The target is a response regulatory domain-containing protein from an Acidobacteriota bacterium, possibly just one domain of it: MQWLGPDIVAKYESSRWPVLLSVCPNLDRMQSREHALLAAGYVVASASTLTAAKEMSQLCQFDIVLLDHECASDDGAKSIQQHHVSVLLESGTTERQLLSHLSQLLQVASASAAVH

The starting binder is a nanobody, numbered sequentially along its chain: QVQLVESGGGSVQAGGSLRLSCAASGKTVSNYAMGWFRQAPGKEREGVAALIRRSGATYYADSVKGRFTVSLDNAKNTVYLQMNSLKPEDTALYYCAAGGIRLSPSGPSLVPDYWGQGTQVTVSA

A model of the two together, with the target as the first chain:
């Protein structure tokens, strides 16, 4: 699935909203996940292979790379972690749970400053 | 690859404060989540606090919320755990950890790939 273009890259680089790269070898799950993420307000690019994901990561900086559970044992996943914060999505996590937990991961540090 | 060195442990009376430090080194350390775990005698090692370096997001165990603060000094590549209002129940060996994040049905968790040697914290009544 090729959809990363100049307009998308510029939006990713200038957006206040978190910019995500979603990697999922299962095309149906990838498309469903992308739809859910877009509906929640994220800027998202999707890739069905780690090779494509690596190429996309050379074009823009992502806030988090989401790795489907089918990517867990691939050496390419470790290469992506060397350049980006990556999150492994465990099997059995619903899209609703993904969205809820992802918002917790992307909170700004100022939300926790009340302890001072 | 990633090396973690803890410091700042010690003994303190209940109600006191301590600050633990974890100096991290390695080329890719900035891409890891970092956090603190602890292990009391006879108990399982448990997560205490974690920080995602890129976003600054922080997470705390319920038992320490409001008392402990995790923070980062990017210039020194050092993660801190400020422990206030210490209780005897906080007595444990405290470990710094670095690793990836796993999202499961129950939520996000730090999956440690690297551990420090641990620093002892003892809180007397």
């Amino acid at each position: 699935m090729q959809w990363l273009g100049p307009d998308i890259v510029a939006k990713y680089e200038s957006s206040r909203w978190p910019v995500l790269l979603s990697v999922c070898p299962n095309l149906d799950r990838m498309q469903s996940r992308e739809h859910a993420l877009l509906a929640a307000g994220y800027v998202v690019a999707s890739a069905s292979t780690l090779t494509a994901a690596k190429e996309m990561s050379q074009l823009c900086q992502f806030d988090i790379v989401l790795l489907d559970h089918e990517c867990a044992s691939d050496d390419g996943a470790k290469s992506i972690q060397q350049h980006h914060v990556s999150v492994l999505l465990e099997s059995g996590t619903t899209e609703r749970q993904l969205l809820s937990h992802l918002s917790q991961l992307l909170q700004v540090a100022s939300a926790s400053a009340a302890v001072h | 690859q990633v090396q973690l060195v803890e410091s700042g442990g010690g003994s303190v009376q209940a109600g006191g404060s301590l600050r633990l430090s974890c100096a991290a080194s390695g080329k890719t350390v900035s891409n890891y989540a970092m956090g603190w775990f602890r292990q009391a005698p006879g108990k399982e090692r448990e997560g205490v606090a974690a920080l995602i370096r890129r976003s600054g997001a922080t997470y705390y165990a319920d038992s320490v919320k409001g008392r402990f603060t995790v923070s980062l000094d990017n210039a020194k590549n050092t993660v801190y755990l400020q422990m206030n209002s210490l209780k005897p129940e906080d007595t444990a060996l405290y470990y710094c950890a670095a690793g990836g994040i796993r999202l499961s049905p129950s939520g996000p968790s730090l999956v440690p790939d690297y551990w420090g040697q641990g620093t002892q914290v003892t809180v007397s009544a």

The site centers on the target's strand from Ser86 to Leu89, which pairs backbone to backbone with the nanobody's CDR3 loop. On one side, CDR1 meets target residues Gln81 to His84. On the other, CDR2 and CDR3 share the target helix carrying His101 and Leu105. Nothing here is measured in a lab: every structure and outcome is computed.

## Candidate 1: S55Y

Ser55 in CDR2 only grazes the target around Leu105 and Gln107. In the model, S55Y appears to be neutral. The tyrosine reaches target Ile64 and Leu106, but binder Arg54 and Tyr59 each give up a contact, perhaps cancelling the gain. Serine stays.

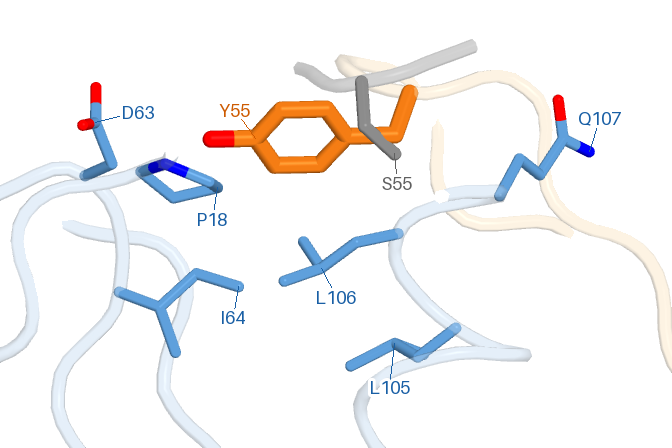
S55Y near target Ile64, Leu105 and Leu106, with the old side chain gray, the new one orange and target residues blue. Here and below, any dashes link polar atoms that lie close in one sampled model; only those that persist from model to model count as bonds in the text.

## Candidate 2: I101V

Ile101 in CDR3 rests against target Val87 and Leu105 and forms a backbone hydrogen bond with Leu88. With I101V in place, predicted binding is about the same as the baseline's. Valine keeps those contacts and adds a backbone bond to target Ser86, while a shift in pose brings binder Arg54 near the target's like-charged Arg16. Isoleucine stays, though its extra carbon seems dispensable.

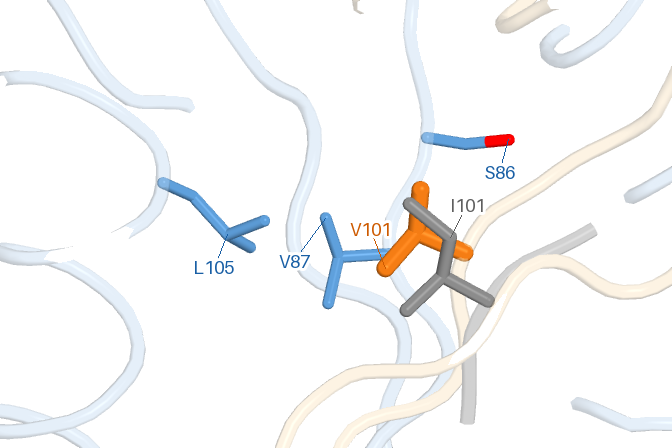
I101V beside target Ser86, Val87 and Leu105.

## Candidate 3: G100V

Gly100 in CDR3 has no side chain and just brushes target Gln81. The G100V variant is predicted to bind more strongly than the baseline. Valine nestles against target Gln81 and Leu88, and binder Arg102 now reaches Leu88 too. A few contacts elsewhere disappear, but filling this gap probably outweighs them. G100V becomes the baseline.

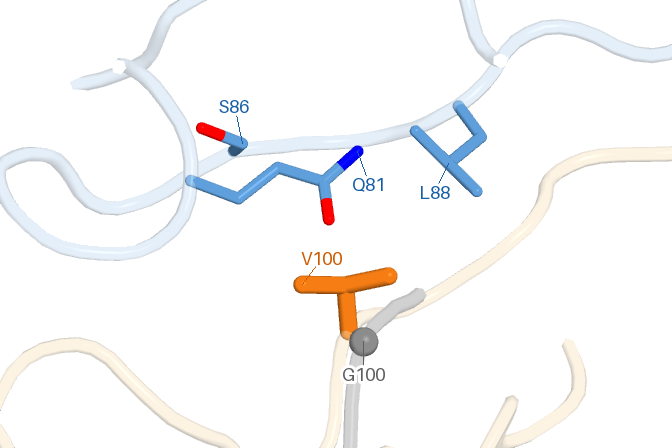
G100V with target Gln81, Ser86 and Leu88.

## Candidate 4: R102Y

Arg102 in CDR3 lies across target Leu88 and Glu90. The binder with R102Y is a far weaker predicted hit, and the model cannot place it reliably. Arginine plausibly suits this spot because its flexible stem can cover the leucine while its positive tip stays near the glutamate. It is retained.

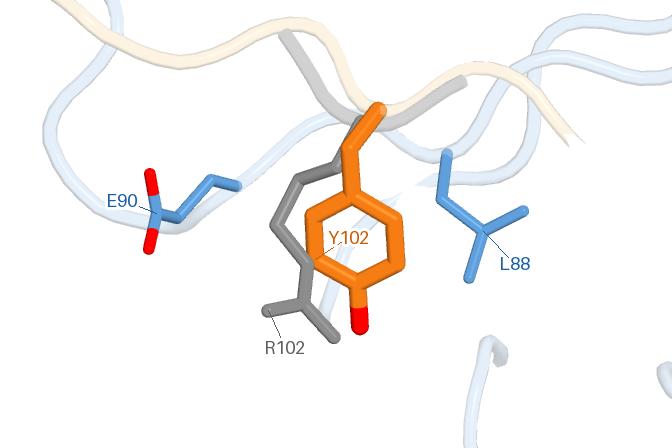
R102Y next to target Leu88 and Glu90.

## Candidate 5: Y114F

Tyr114, at the end of CDR3, makes only glancing contact with target Gln82. With Y114F, the binder's modelled hold is unchanged. Phenylalanine has no consistent contact with the target, and binder Leu103 loses touch with target Leu105. The tyrosine's hydroxyl seems to matter little, and the baseline stands.

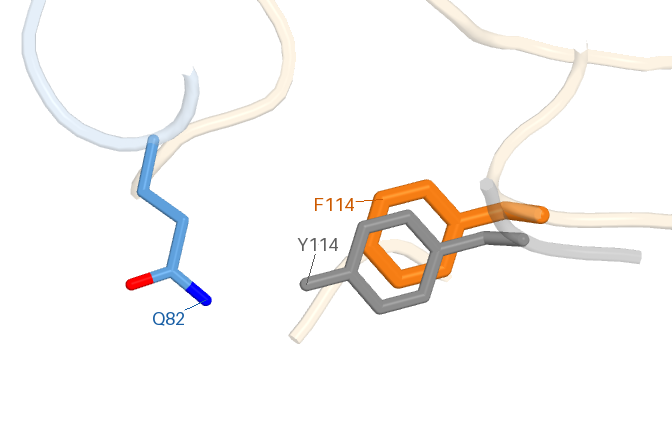
Y114F near target Gln82.

## Candidate 6: N31T and S55L

Asn31 in CDR1 hydrogen-bonds to the target's Gln82 backbone and leans on His83 and His84. Ser55 in the current baseline bonds to the target's Leu105 backbone. Together, N31T and S55L appear neutral in the prediction.

Threonine adds a bond to target Gln81, and leucine trades serine's bond for contact with target Ile64 and Leu106. The pose moves, and binder Arg54 loses its salt bridge to target Asp63. Gains and losses may balance, and neither edit is kept.

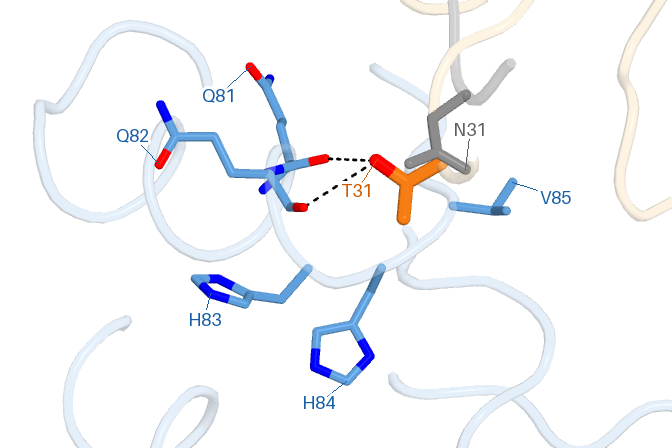
N31T alongside target Gln81, Gln82, His83 and His84.

## Candidate 7: S104R

Ser104 in CDR3 sits against target Glu90, and its backbone bonds to target His101. With S104R in place, computed binding matches the baseline's. Arginine preserves both contacts and adds a salt bridge to Glu90. Such bridges often yield little, since both charges must shed water to pair. Serine remains.

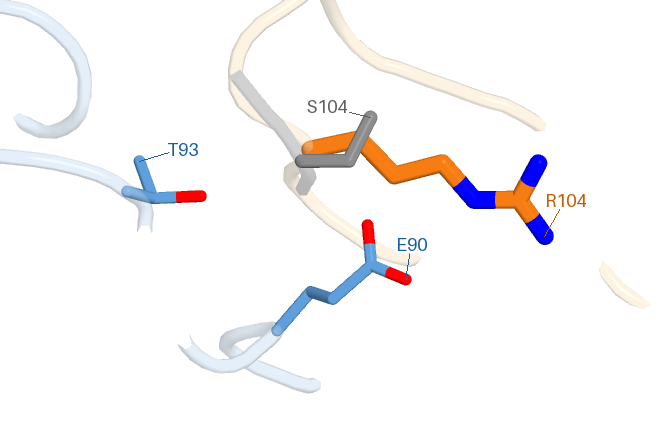
S104R beside target Glu90 and Thr93.

## Candidate 8: L103W

Leu103 in CDR3 is surrounded by target Val87, Leu89, His101 and Leu105, and its backbone bonds to Leu88, Glu90 and Thr93. The L103W variant is predicted to bind far less strongly, with no dependable pose. Tryptophan is probably too large for this pocket and may pry the paired backbones apart. Leucine stays.

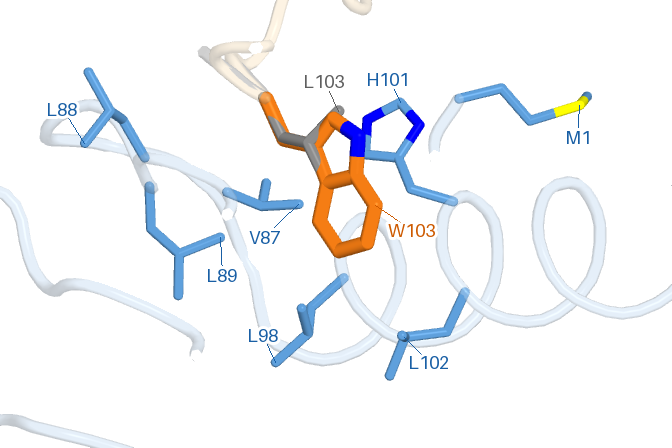
L103W among target Val87, Leu89, Leu98, His101 and Leu102.

## Candidate 9: V100Q

The binder's Val100 sits against target Gln81 and Leu88. V100Q gives a weaker predicted hit than the baseline. Glutamine touches both residues and even hydrogen-bonds to Gln81, but the pose shifts. A longer, polar side chain may fit this gap less comfortably, so valine is kept.

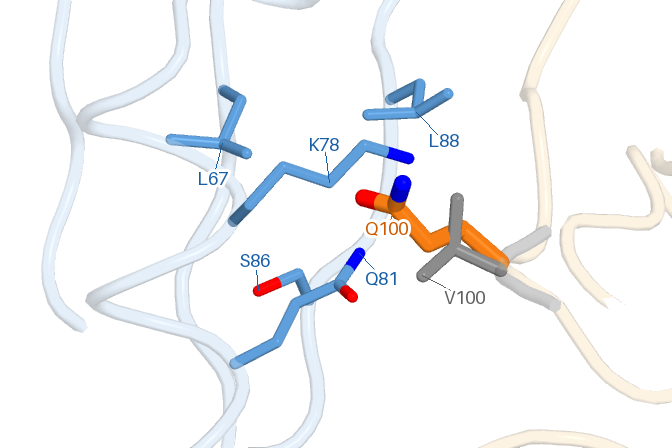
V100Q with target Gln81, Ser86 and Leu88.

## Candidate 10: S104D

This edit returns to binder Ser104, which contacts target Glu90 and His101. With S104D, the modelled hold loosens sharply, and no trustworthy pose emerges. Repulsion between aspartate and Glu90 is the likely cause, since the larger but positive arginine is tolerated here. The edit is dropped.

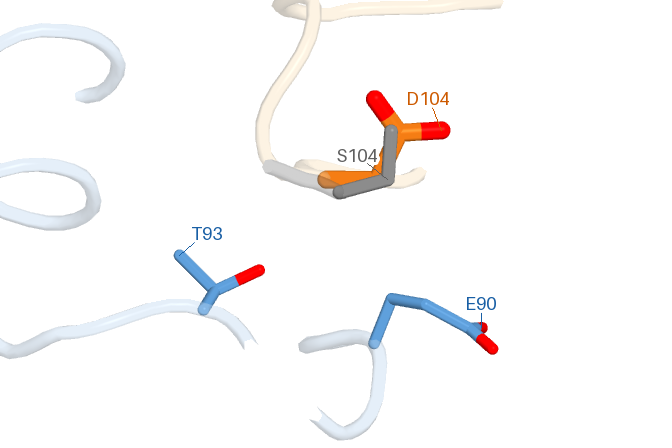
S104D beside target Glu90 and Thr93.

## Candidate 11: P108L

Pro108 in CDR3 rests on the target helix at His101 and Leu105. By the model's account, P108L appears neutral. Leucine covers the same pair, while binder Leu103 exchanges target Val87 and Leu105 for Thr93 and Leu98. Contacts seem to be redistributed without net benefit, and proline stays.

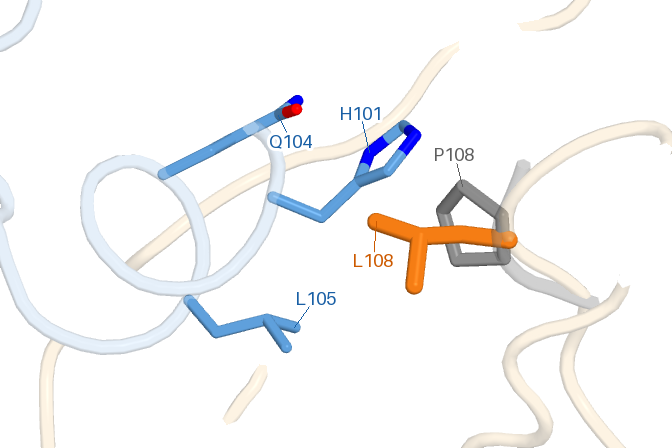
P108L against target His101, Gln104 and Leu105.

## Candidate 12: V100L

Binder Val100, the neighbor of target Gln81 and Leu88, now becomes leucine. With V100L in place, predicted binding is weaker than the baseline's. Leucine touches the same residues, so the contacts do not explain the drop. Since glutamine also falls short, valine's compact, branched shape may matter more than hydrophobicity alone. Valine stays.

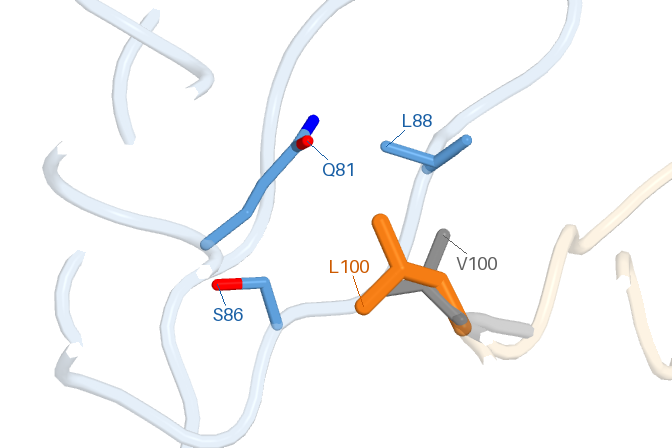
V100L with target Gln81, Ser86 and Leu88.

## Candidate 13: N31F and P108I

Binder Asn31 bonds to the target's Gln82 backbone and touches His83 and His84, while binder Pro108 covers target His101 and Leu105. The variant with N31F and P108I is predicted to bind more strongly than the baseline.

Phenylalanine gives up the hydrogen bond and lies against target Gln82, His83 and His84, and isoleucine meets target His101 and Gln104. Binder Val100 also gains target Ser86, and binder Ile101 regains target Val87. An aromatic ring may suit the histidines, but neither edit is tested alone, so the credit cannot be divided. Both enter the baseline.

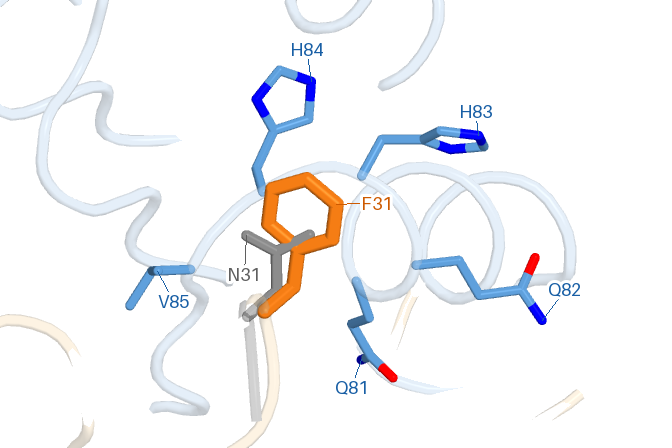
N31F alongside target Gln82, His83 and His84.

## Candidate 14: S55I and V100W

Binder Ser55 bonds to the target's Leu105 backbone, and binder Val100 now contacts target Gln81, Ser86 and Leu88. With S55I and V100W, the binder is a far weaker predicted hit.

Isoleucine meets target Ile64 and Leu106, and tryptophan extends to target Leu67. The pose shifts, separating binder Arg54 from target Asp63 and costing binder Tyr59 a hydrogen bond. Tryptophan's bulk is the likelier culprit, given the earlier results at both positions, though this pair cannot prove it. Neither edit is kept.

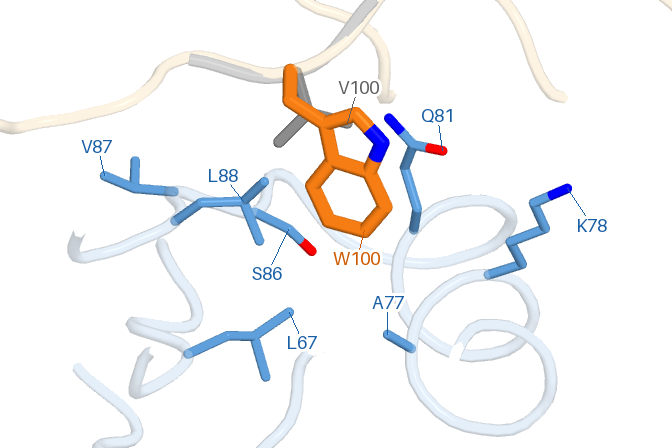
V100W among target Leu67, Gln81, Ser86 and Leu88.

## Candidate 15: V100G

V100G removes the binder side chain touching target Gln81, Ser86 and Leu88, restoring the original glycine. The predicted hold loosens greatly, and the model finds no convincing pose. An empty gap and a floppier loop may both contribute, though the contacts do not explain why the starting design copes with glycine. Valine remains.

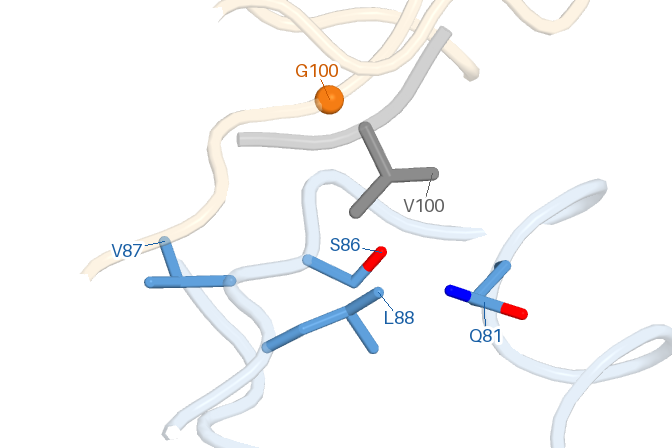
V100G with target Gln81, Ser86 and Leu88.

## Candidate 16: R54I

Arg54 in CDR2 lies against target Asp63 and forms a salt bridge with it. In the model, R54I appears to boost binding. Isoleucine gives up the bridge but still touches Asp63 and adds target Ile64. Hydrophobic contact may be worth more here than a charge pair, and the edit is kept.

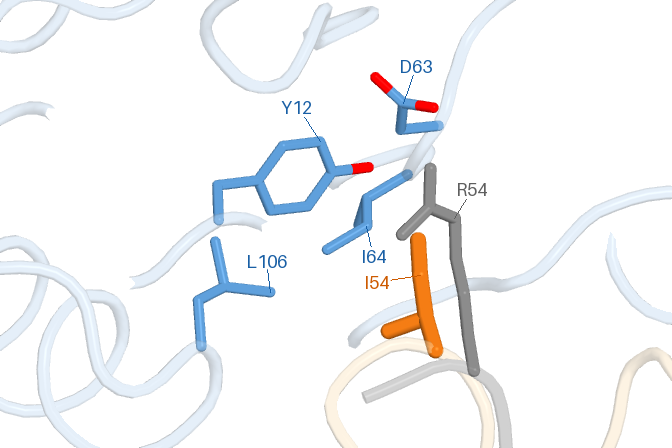
R54I near target Tyr12, Asp63, Ile64 and Leu106.

## What the target wants

The best design carries N31F, R54I, G100V and P108I. It has a confidently modelled interface and is predicted to bind far better than the start: QVQLVESGGGSVQAGGSLRLSCAASGKTVSFYAMGWFRQAPGKEREGVAALIRISGATYYADSVKGRFTVSLDNAKNTVYLQMNSLKPEDTALYYCAAGVIRLSPSGISLVPDYWGQGTQVTVSA

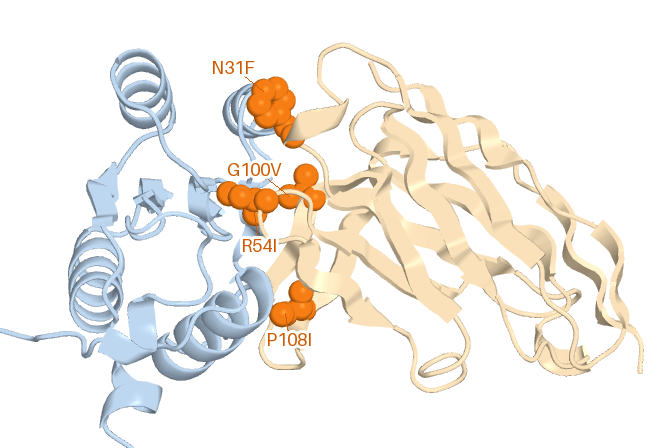
The whole final complex, with the target pale blue, the binder pale orange and the side chains that differ from the start as orange spheres.

The predictions favor an intact CDR3 core, with binder Ile101 and Leu103 pairing their backbones with the target strand. Position 100 does best with a compact valine against target Gln81, Ser86 and Leu88, and position 101 accepts isoleucine or valine. Position 102 favors arginine, which ends up in a salt bridge with target Glu90. Position 103 favors leucine in its pocket, and position 104 takes serine or arginine.

Around that core, the model prefers isoleucine at binder position 54, beside target Ile64. It also favors the combination of Phe31 against target His83 and His84 with Ile108 on the target helix. Larger side chains at binder position 55 show no benefit.

The predicted liabilities in the binder are glycine or anything longer than valine at 100, tyrosine at 102, tryptophan at 103, and a negative charge at 104 facing target Glu90.